User: Which surface of this aminoglycoside phosphotransferase, from a Flavobacteriales bacterium, does the nanobody cover?

Target: MNKPQTLRSLIDAWFRKQGFRQLRFKGPTERITTHHMDHTLVYKLHNRPDHDTFYKEATGGSLIVFEVSTQDGAVRYDGYCPLLLFGIWERKLSFKADAGKLAPYRKEGFEMEQQFLALLERHSSGQT

Starting nanobody: QVKLQQSGGGLVQPGGSLRLSCAASESLTLNKVMGWYRQAPGNQRELVATINSIGFTKYADSVKGRFTISRDNAKNTVYLQMNNLEPGDTAVYYCNLKKYKPDGDSYDYWGQGTQVTVSS

Modelled complex:
């Protein structure tokens, strides 16, 4: 009886349907390259224990990232747009809206998060 | 903000059965897990059983085959059917709902607790 794998497969399918890729870590970090105009952008993401990492390119060569765990039998996640800080600091910009302004990529992340929250809030109809 | 109202419990002889209920003020969704924990005097609170929104269950080894967790989604209620009770099952039983926030933190909500006593 392996409940996390079934819940994980539901989450994997949802992100794939939304155009996300799953990042496969070979070590403690992995790099993702995007392009905007004539610039190449490089992001470094950290392997987070007990989480799967899903990412999608957004406006301006930015990334929308979800780190998702189903290990506890429920979905736990963190959603963010990573900052391009190489070698010193790695910062997360949450999807949270600021009054009166959002960069297009943060708005894209916020809207995706709302769709994911709608998935998470669906009621189960089954009994055991 | 989540409220958990427990019912059931009591005194029973070894080999007896009891059924615990826990009514929640919120539906069991993908970001939530409900379950039962128990605490005997002098011990840490320990997991007994959990159930998630898609119906998957987990049990502590000490209760496997004797206890069954189930739910009624229409009533937002989770049940623990306890069969073949042993003196070692004597404890205060707590209903729990764990709810994950969008930022990855979690809340634990606890019922008021109900005493189960298995004594000859």

Reply: It covers a patch formed by the target's N-terminal segment around T6 and L7, the loop and strand from D72 to D78, and the C-terminal helix around L120 with its tail. All structures and binding effects here come from computation, not laboratory measurement. Numbering runs sequentially along each chain, without an antibody scheme. Each variant is compared with the reference, the best design so far.

User: Does K32Y, in the nanobody's CDR1, reduce binding?

Reply: Yes, predicted binding falls sharply. K32 only grazes the target's G73 and A74, yet with tyrosine the nanobody cannot be placed reliably. So light a contact does not explain the loss, though the ring may disturb the shape of CDR1.

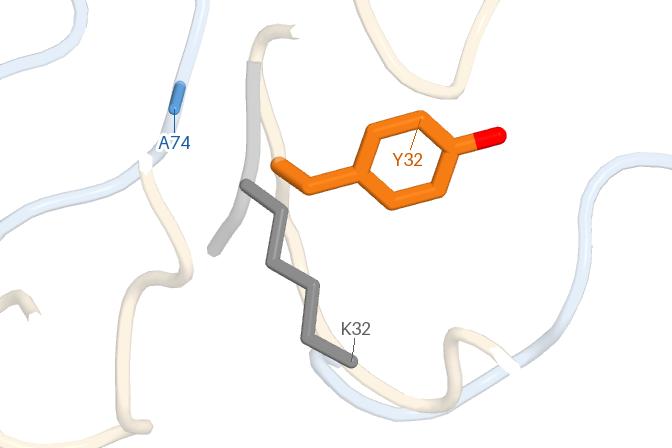
K32Y laid onto the reference pose near target A74, with the old side chain gray, the new one orange and target residues blue. In every panel, a dashed line is a polar contact in that particular model; some don't hold up in repeat predictions, and the text doesn't count them.

User: Does F56E, in CDR2, give better affinity than the reference has?

Reply: Yes, much better predicted affinity. F56 rests against the target's K3 and T6, whereas E56 lies against T6 and L7 and hydrogen bonds to the L7 backbone. Backbone NH groups at the start of a helix often lack partners, so a carboxylate probably suits this spot. This variant becomes the reference.

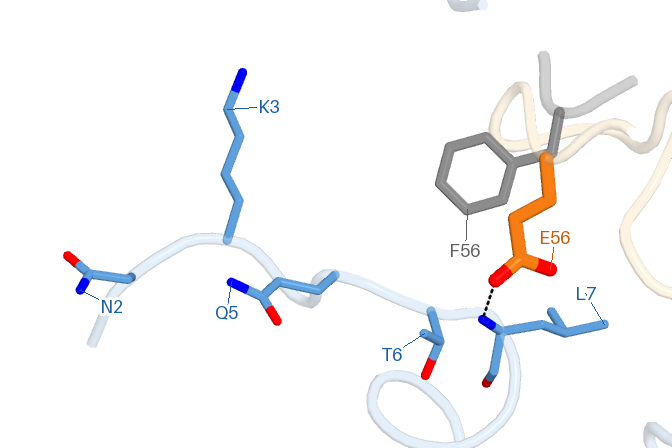
F56E beside target N2, K3, Q5, T6 and L7.

User: Is L30R, in CDR1, harmful or helpful?

Reply: Very harmful, the prediction suggests. L30 nestles among the target's L7, L119 and L120, while its backbone hydrogen bonds with those of V75 and L120. With arginine, no dependable binding arrangement emerges, plausibly because a long, charged side chain fits badly among leucines.

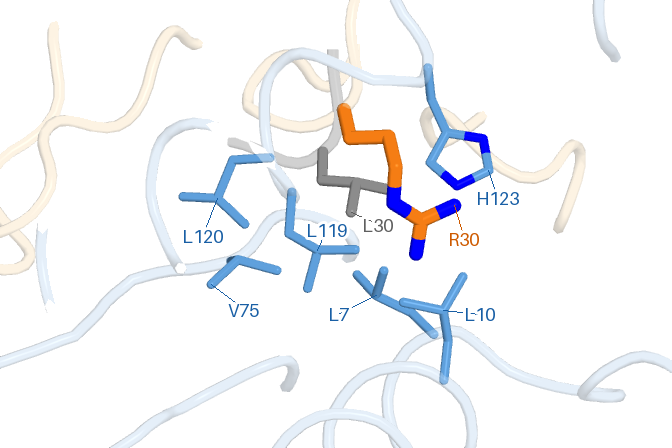
L30R laid onto the reference pose among target L7, L10, V75, L119, L120 and H123.

User: Does Y100F, in CDR3, weaken binding?

Reply: No, predicted binding holds. Y100 hydrogen bonds to the target's D72 and leans on A74 and R76. Phenylalanine gives up that bond but lies against D72, A74, V75 and R76, so the ring seems to matter more than the hydroxyl.

Nearby, the nanobody's G104 gains a backbone bond with target Y77, and its D103 forms a salt bridge with target K96 while nearing the like-charged D78. These shifts may also affect the balance. The reference keeps tyrosine.

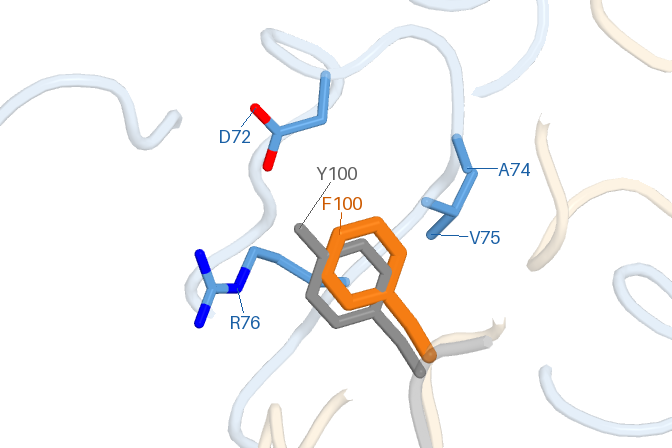
Y100F with target D72, A74, V75 and R76.

User: Does Y100W improve on the reference's affinity?

Reply: No, the modelled affinity is poorer. Tryptophan touches the target's D72, A74 and R76, and the nanobody's V33 gains contact with target G73, but the D72 hydrogen bond is gone. Since phenylalanine loses that bond at no net cost, the larger ring's fit is the likelier problem.

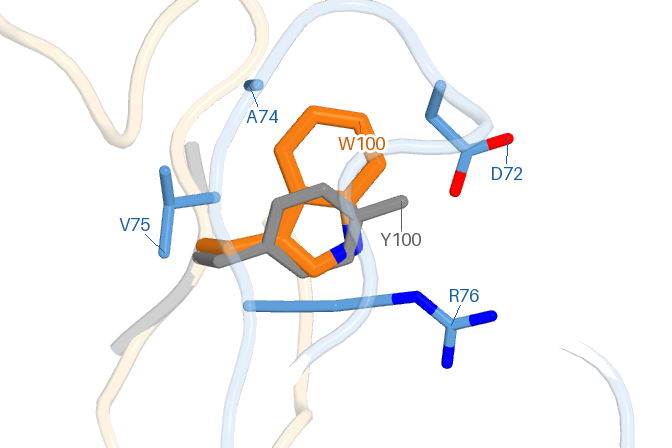
Y100W against target D72, A74, V75 and R76.

User: Does E56L hurt or help?

Reply: It is predicted to hurt badly. Leucine keeps contact with the target's T6 but loses both the contact with L7 and the bond to its backbone. Leucine and the original phenylalanine both fare far worse than glutamate, which suggests that this position needs a hydrogen bond acceptor.

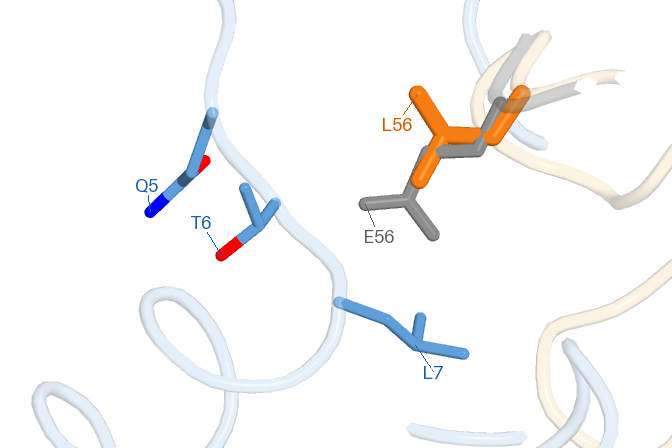
E56L next to target Q5, T6 and L7.

User: Does S53F, in CDR2, reduce binding?

Reply: Yes, computed binding drops steeply. S53 has no lasting target contact in the reference, while phenylalanine reaches the target's L7, V75, L120 and S124. The nanobody's V33 also gains contact with target G73, but its K58 loses a hydrogen bond to the target's Q71 backbone. The ring may crowd the patch that L30 already occupies, so added contact need not mean a better fit.

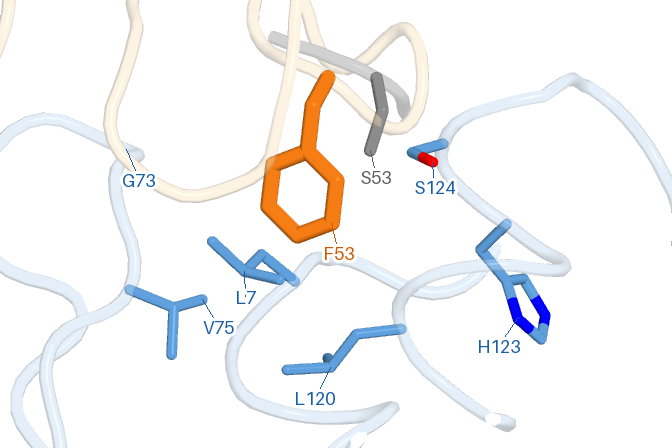
S53F amid target L7, G73, V75, L120, H123 and S124.

User: Does S27Y, in CDR1, give better affinity than the reference?

Reply: No, the expected affinity is about equal. S27 makes no consistent target contact in the reference, and tyrosine settles against the target's H123. That contact is probably too peripheral to add much, and serine stays.

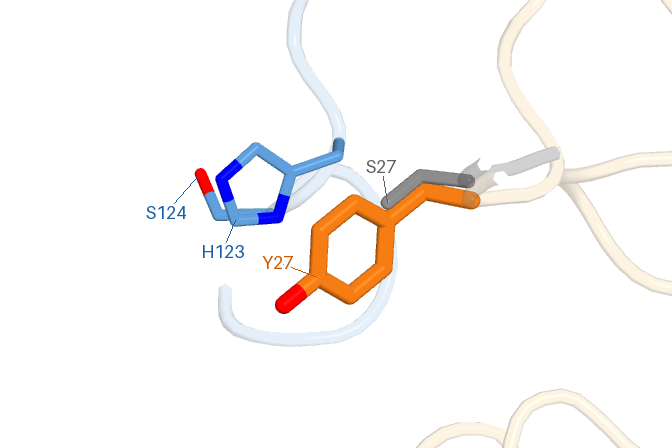
S27Y near target H123 and S124.

User: Is L30T harmful or helpful?

Reply: Strongly harmful, going by the prediction. Leucine's fit against the target's L7, L119 and L120 gives way to a complex too uncertain to interpret. Threonine is shorter, polar and branched close to the backbone, so it probably cannot fill the same nonpolar space.

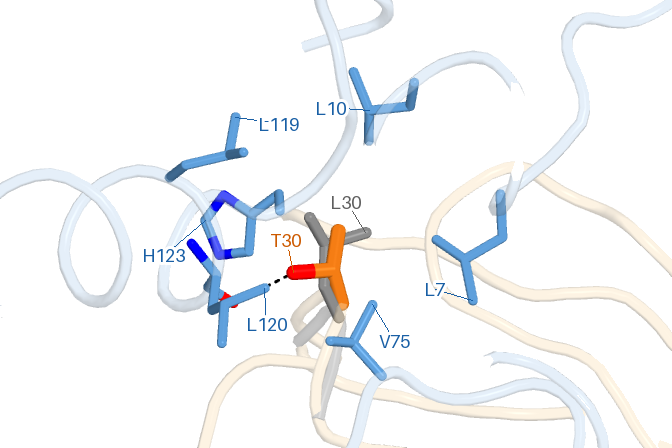
L30T with target L7, L10, V75, L119, L120 and H123.

User: Does N52M, in CDR2, lower binding?

Reply: Yes, by a large predicted margin. N52 hydrogen bonds to the backbone of the target's G73, whereas methionine merely touches that residue. The nanobody's E56 and K58 also lose their bonds to the target's L7 and Q71 backbones, which a new bond between its G104 and target Y77 does not offset. The small amide may help position CDR2 as a whole.

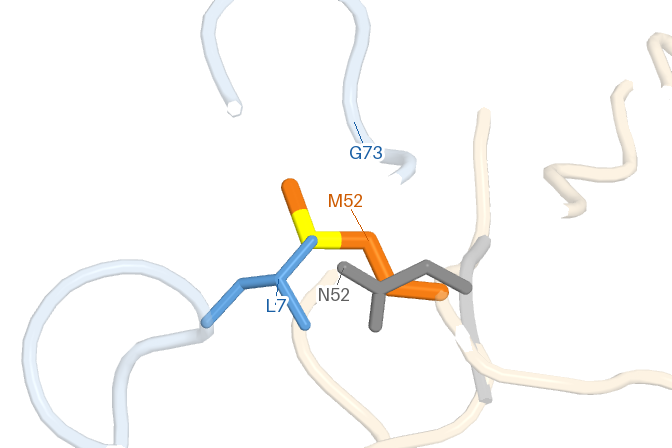
N52M beside target L7 and G73.

User: Does L30P give higher affinity than the reference has?

Reply: No, far poorer predicted affinity, with no trustworthy placement of the nanobody. L30 uses its backbone to bond with the target's V75 and L120. Proline has no backbone NH to donate and lacks leucine's reach, so it probably compromises both the bonding and the packing.

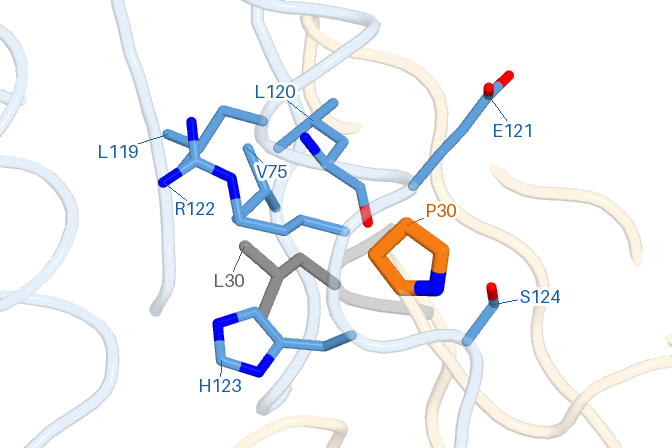
L30P laid onto the reference pose by target V75 and L119 through S124.

User: Is D103G, in CDR3, helpful or harmful?

Reply: Helpful, according to the prediction. D103 only brushes the target's K96. After the edit, the nanobody's G103 and G104 both form backbone hydrogen bonds with target Y77. Glycine's flexibility probably lets the loop settle along that strand, and removing a negative charge near target D78 may help too. This variant, carrying F56E+D103G, becomes the reference.

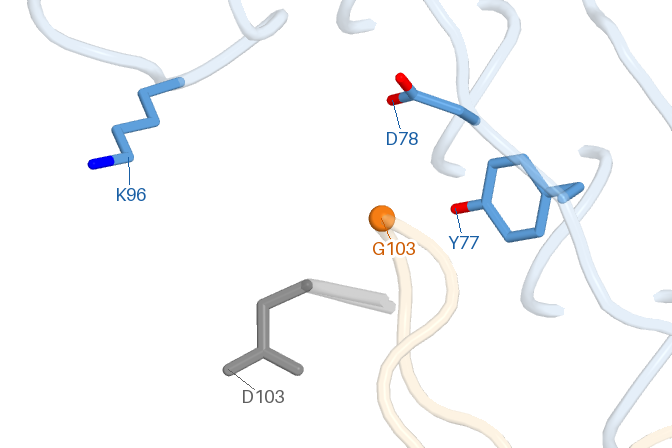
D103G with target Y77, D78 and K96.

User: On this reference, does L30R reduce binding?

Reply: Yes, predicted binding again falls sharply. L30 still lies against the target's L119 and L120 and bonds with the V75 and L120 backbones, and arginine again leaves the complex undefined. The added CDR3 bonds apparently cannot compensate.

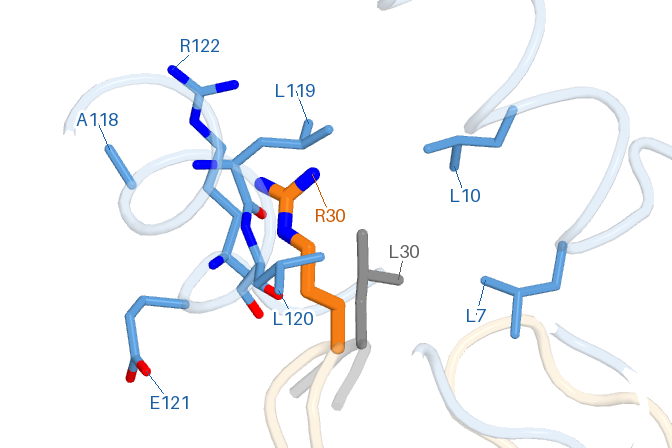
L30R laid onto the updated reference pose near target L7, L10 and A118 through R122.

User: Does L30F improve affinity over the reference?

Reply: No, computed affinity is much poorer. Phenylalanine touches the target's V75, L117 and L120 and keeps the V75 backbone bond, but loses the L120 bond and the L119 contact.

The nanobody shifts. Its V33, S53 and I54 gain contacts with target G73, S124 and H123, respectively, while its T29, Y100 and P102 lose theirs with target E121, V75 and Y77. Being hydrophobic seems insufficient here without leucine's shape.

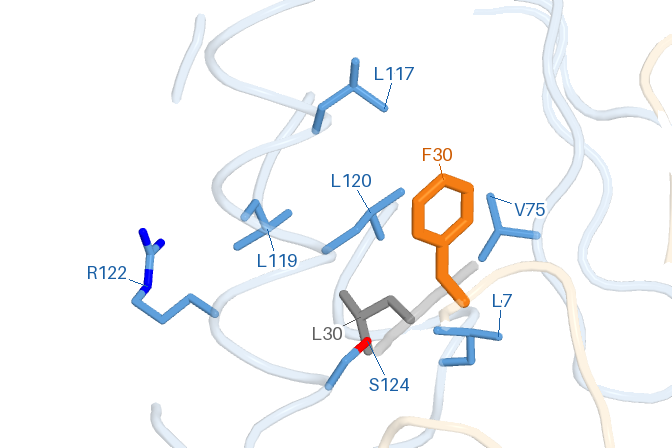
L30F among target L7, V75, L117, L119, L120, R122 and S124.

User: Is N31I, in CDR1, harmful or helpful?

Reply: Very harmful, as modelled. N31 skims the target's A74, V75, L120 and E121. Isoleucine presses against L120, while the nanobody's Y100 loses contact with target V75. These small changes hardly explain so large a loss, though a branched side chain might strain the loop next to L30.

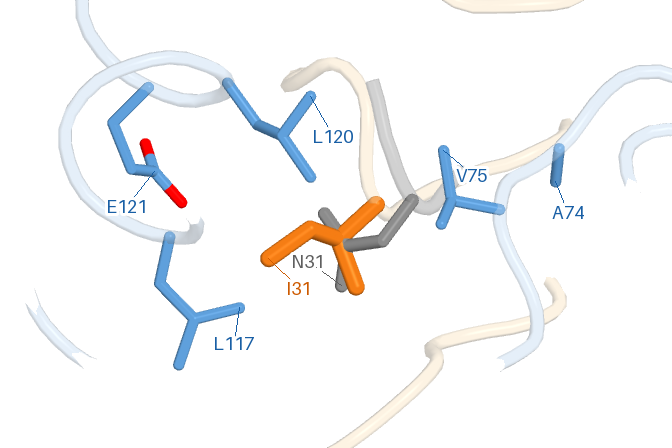
N31I by target A74, V75, L117, L120 and E121.

User: Does L30K weaken binding?

Reply: Yes, it is predicted to weaken it greatly. Where leucine sits snugly against the target's L119 and L120, lysine yields no credible arrangement. As with arginine, the likely cost is putting a charge into a nonpolar site.

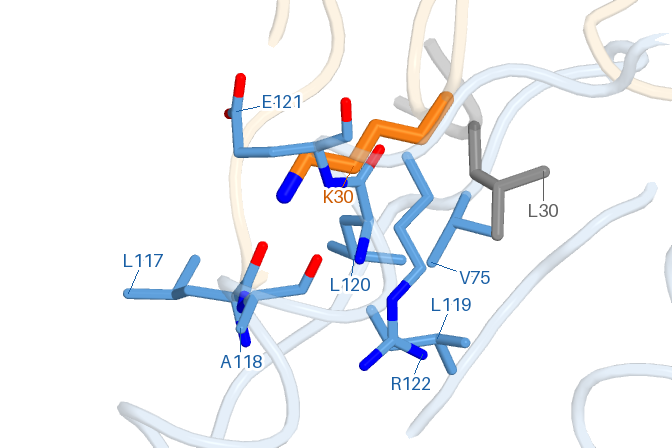
L30K laid onto the reference pose beside target V75 and L117 through R122.

User: Does I51H, in CDR2, give better affinity than the reference?

Reply: No, predicted affinity is about the same. I51 has no persistent target contact, and histidine just reaches T128 at the end of the target's tail. The backbone of the nanobody's L28 also gains a hydrogen bond to target H123. These peripheral additions seem to count for little, so isoleucine stays.

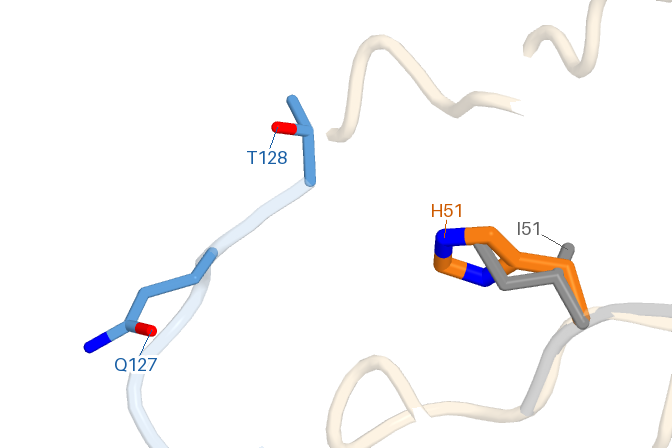
I51H near target Q127 and T128.

User: Which design is best overall?

Reply: The nanobody with F56E+D103G, which has a confidently modelled interface and far better predicted binding than the start.

Final nanobody: QVKLQQSGGGLVQPGGSLRLSCAASESLTLNKVMGWYRQAPGNQRELVATINSIGETKYADSVKGRFTISRDNAKNTVYLQMNNLEPGDTAVYYCNLKKYKPGGDSYDYWGQGTQVTVSS

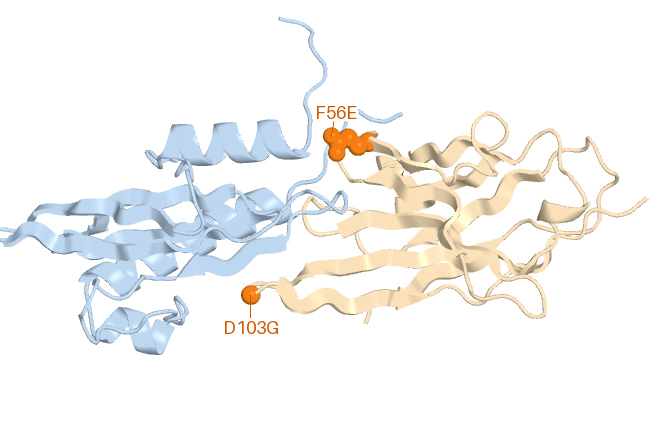
The whole final complex, with the target pale blue, the nanobody pale orange and the side chains that differ from the start as orange spheres.

User: What does this target want from a binder?

Reply: The predictions favor a leucine anchor surrounded by hydrogen bonds to the target's backbone. The nanobody's L30 fits against target L119 and L120 and bonds with V75 and L120. In CDR2, they favor asparagine at 52 for target G73, and glutamate at 56 for target L7. In CDR3, they favor tyrosine or phenylalanine at 100, over target A74 to R76, and glycine at 103, so the loop can pair with target Y77. The nanobody's T29, V33, I54, N73 and P102 also make contact, but their preferences are untested.

The predictions disfavor charged, shorter or aromatic replacements at nanobody position 30, hydrophobic ones at 31, 52 and 56, and bulky rings at 32 and 53, as well as tryptophan at 100. Extra contact with the target's tail from positions 27 or 51 brings no expected gain.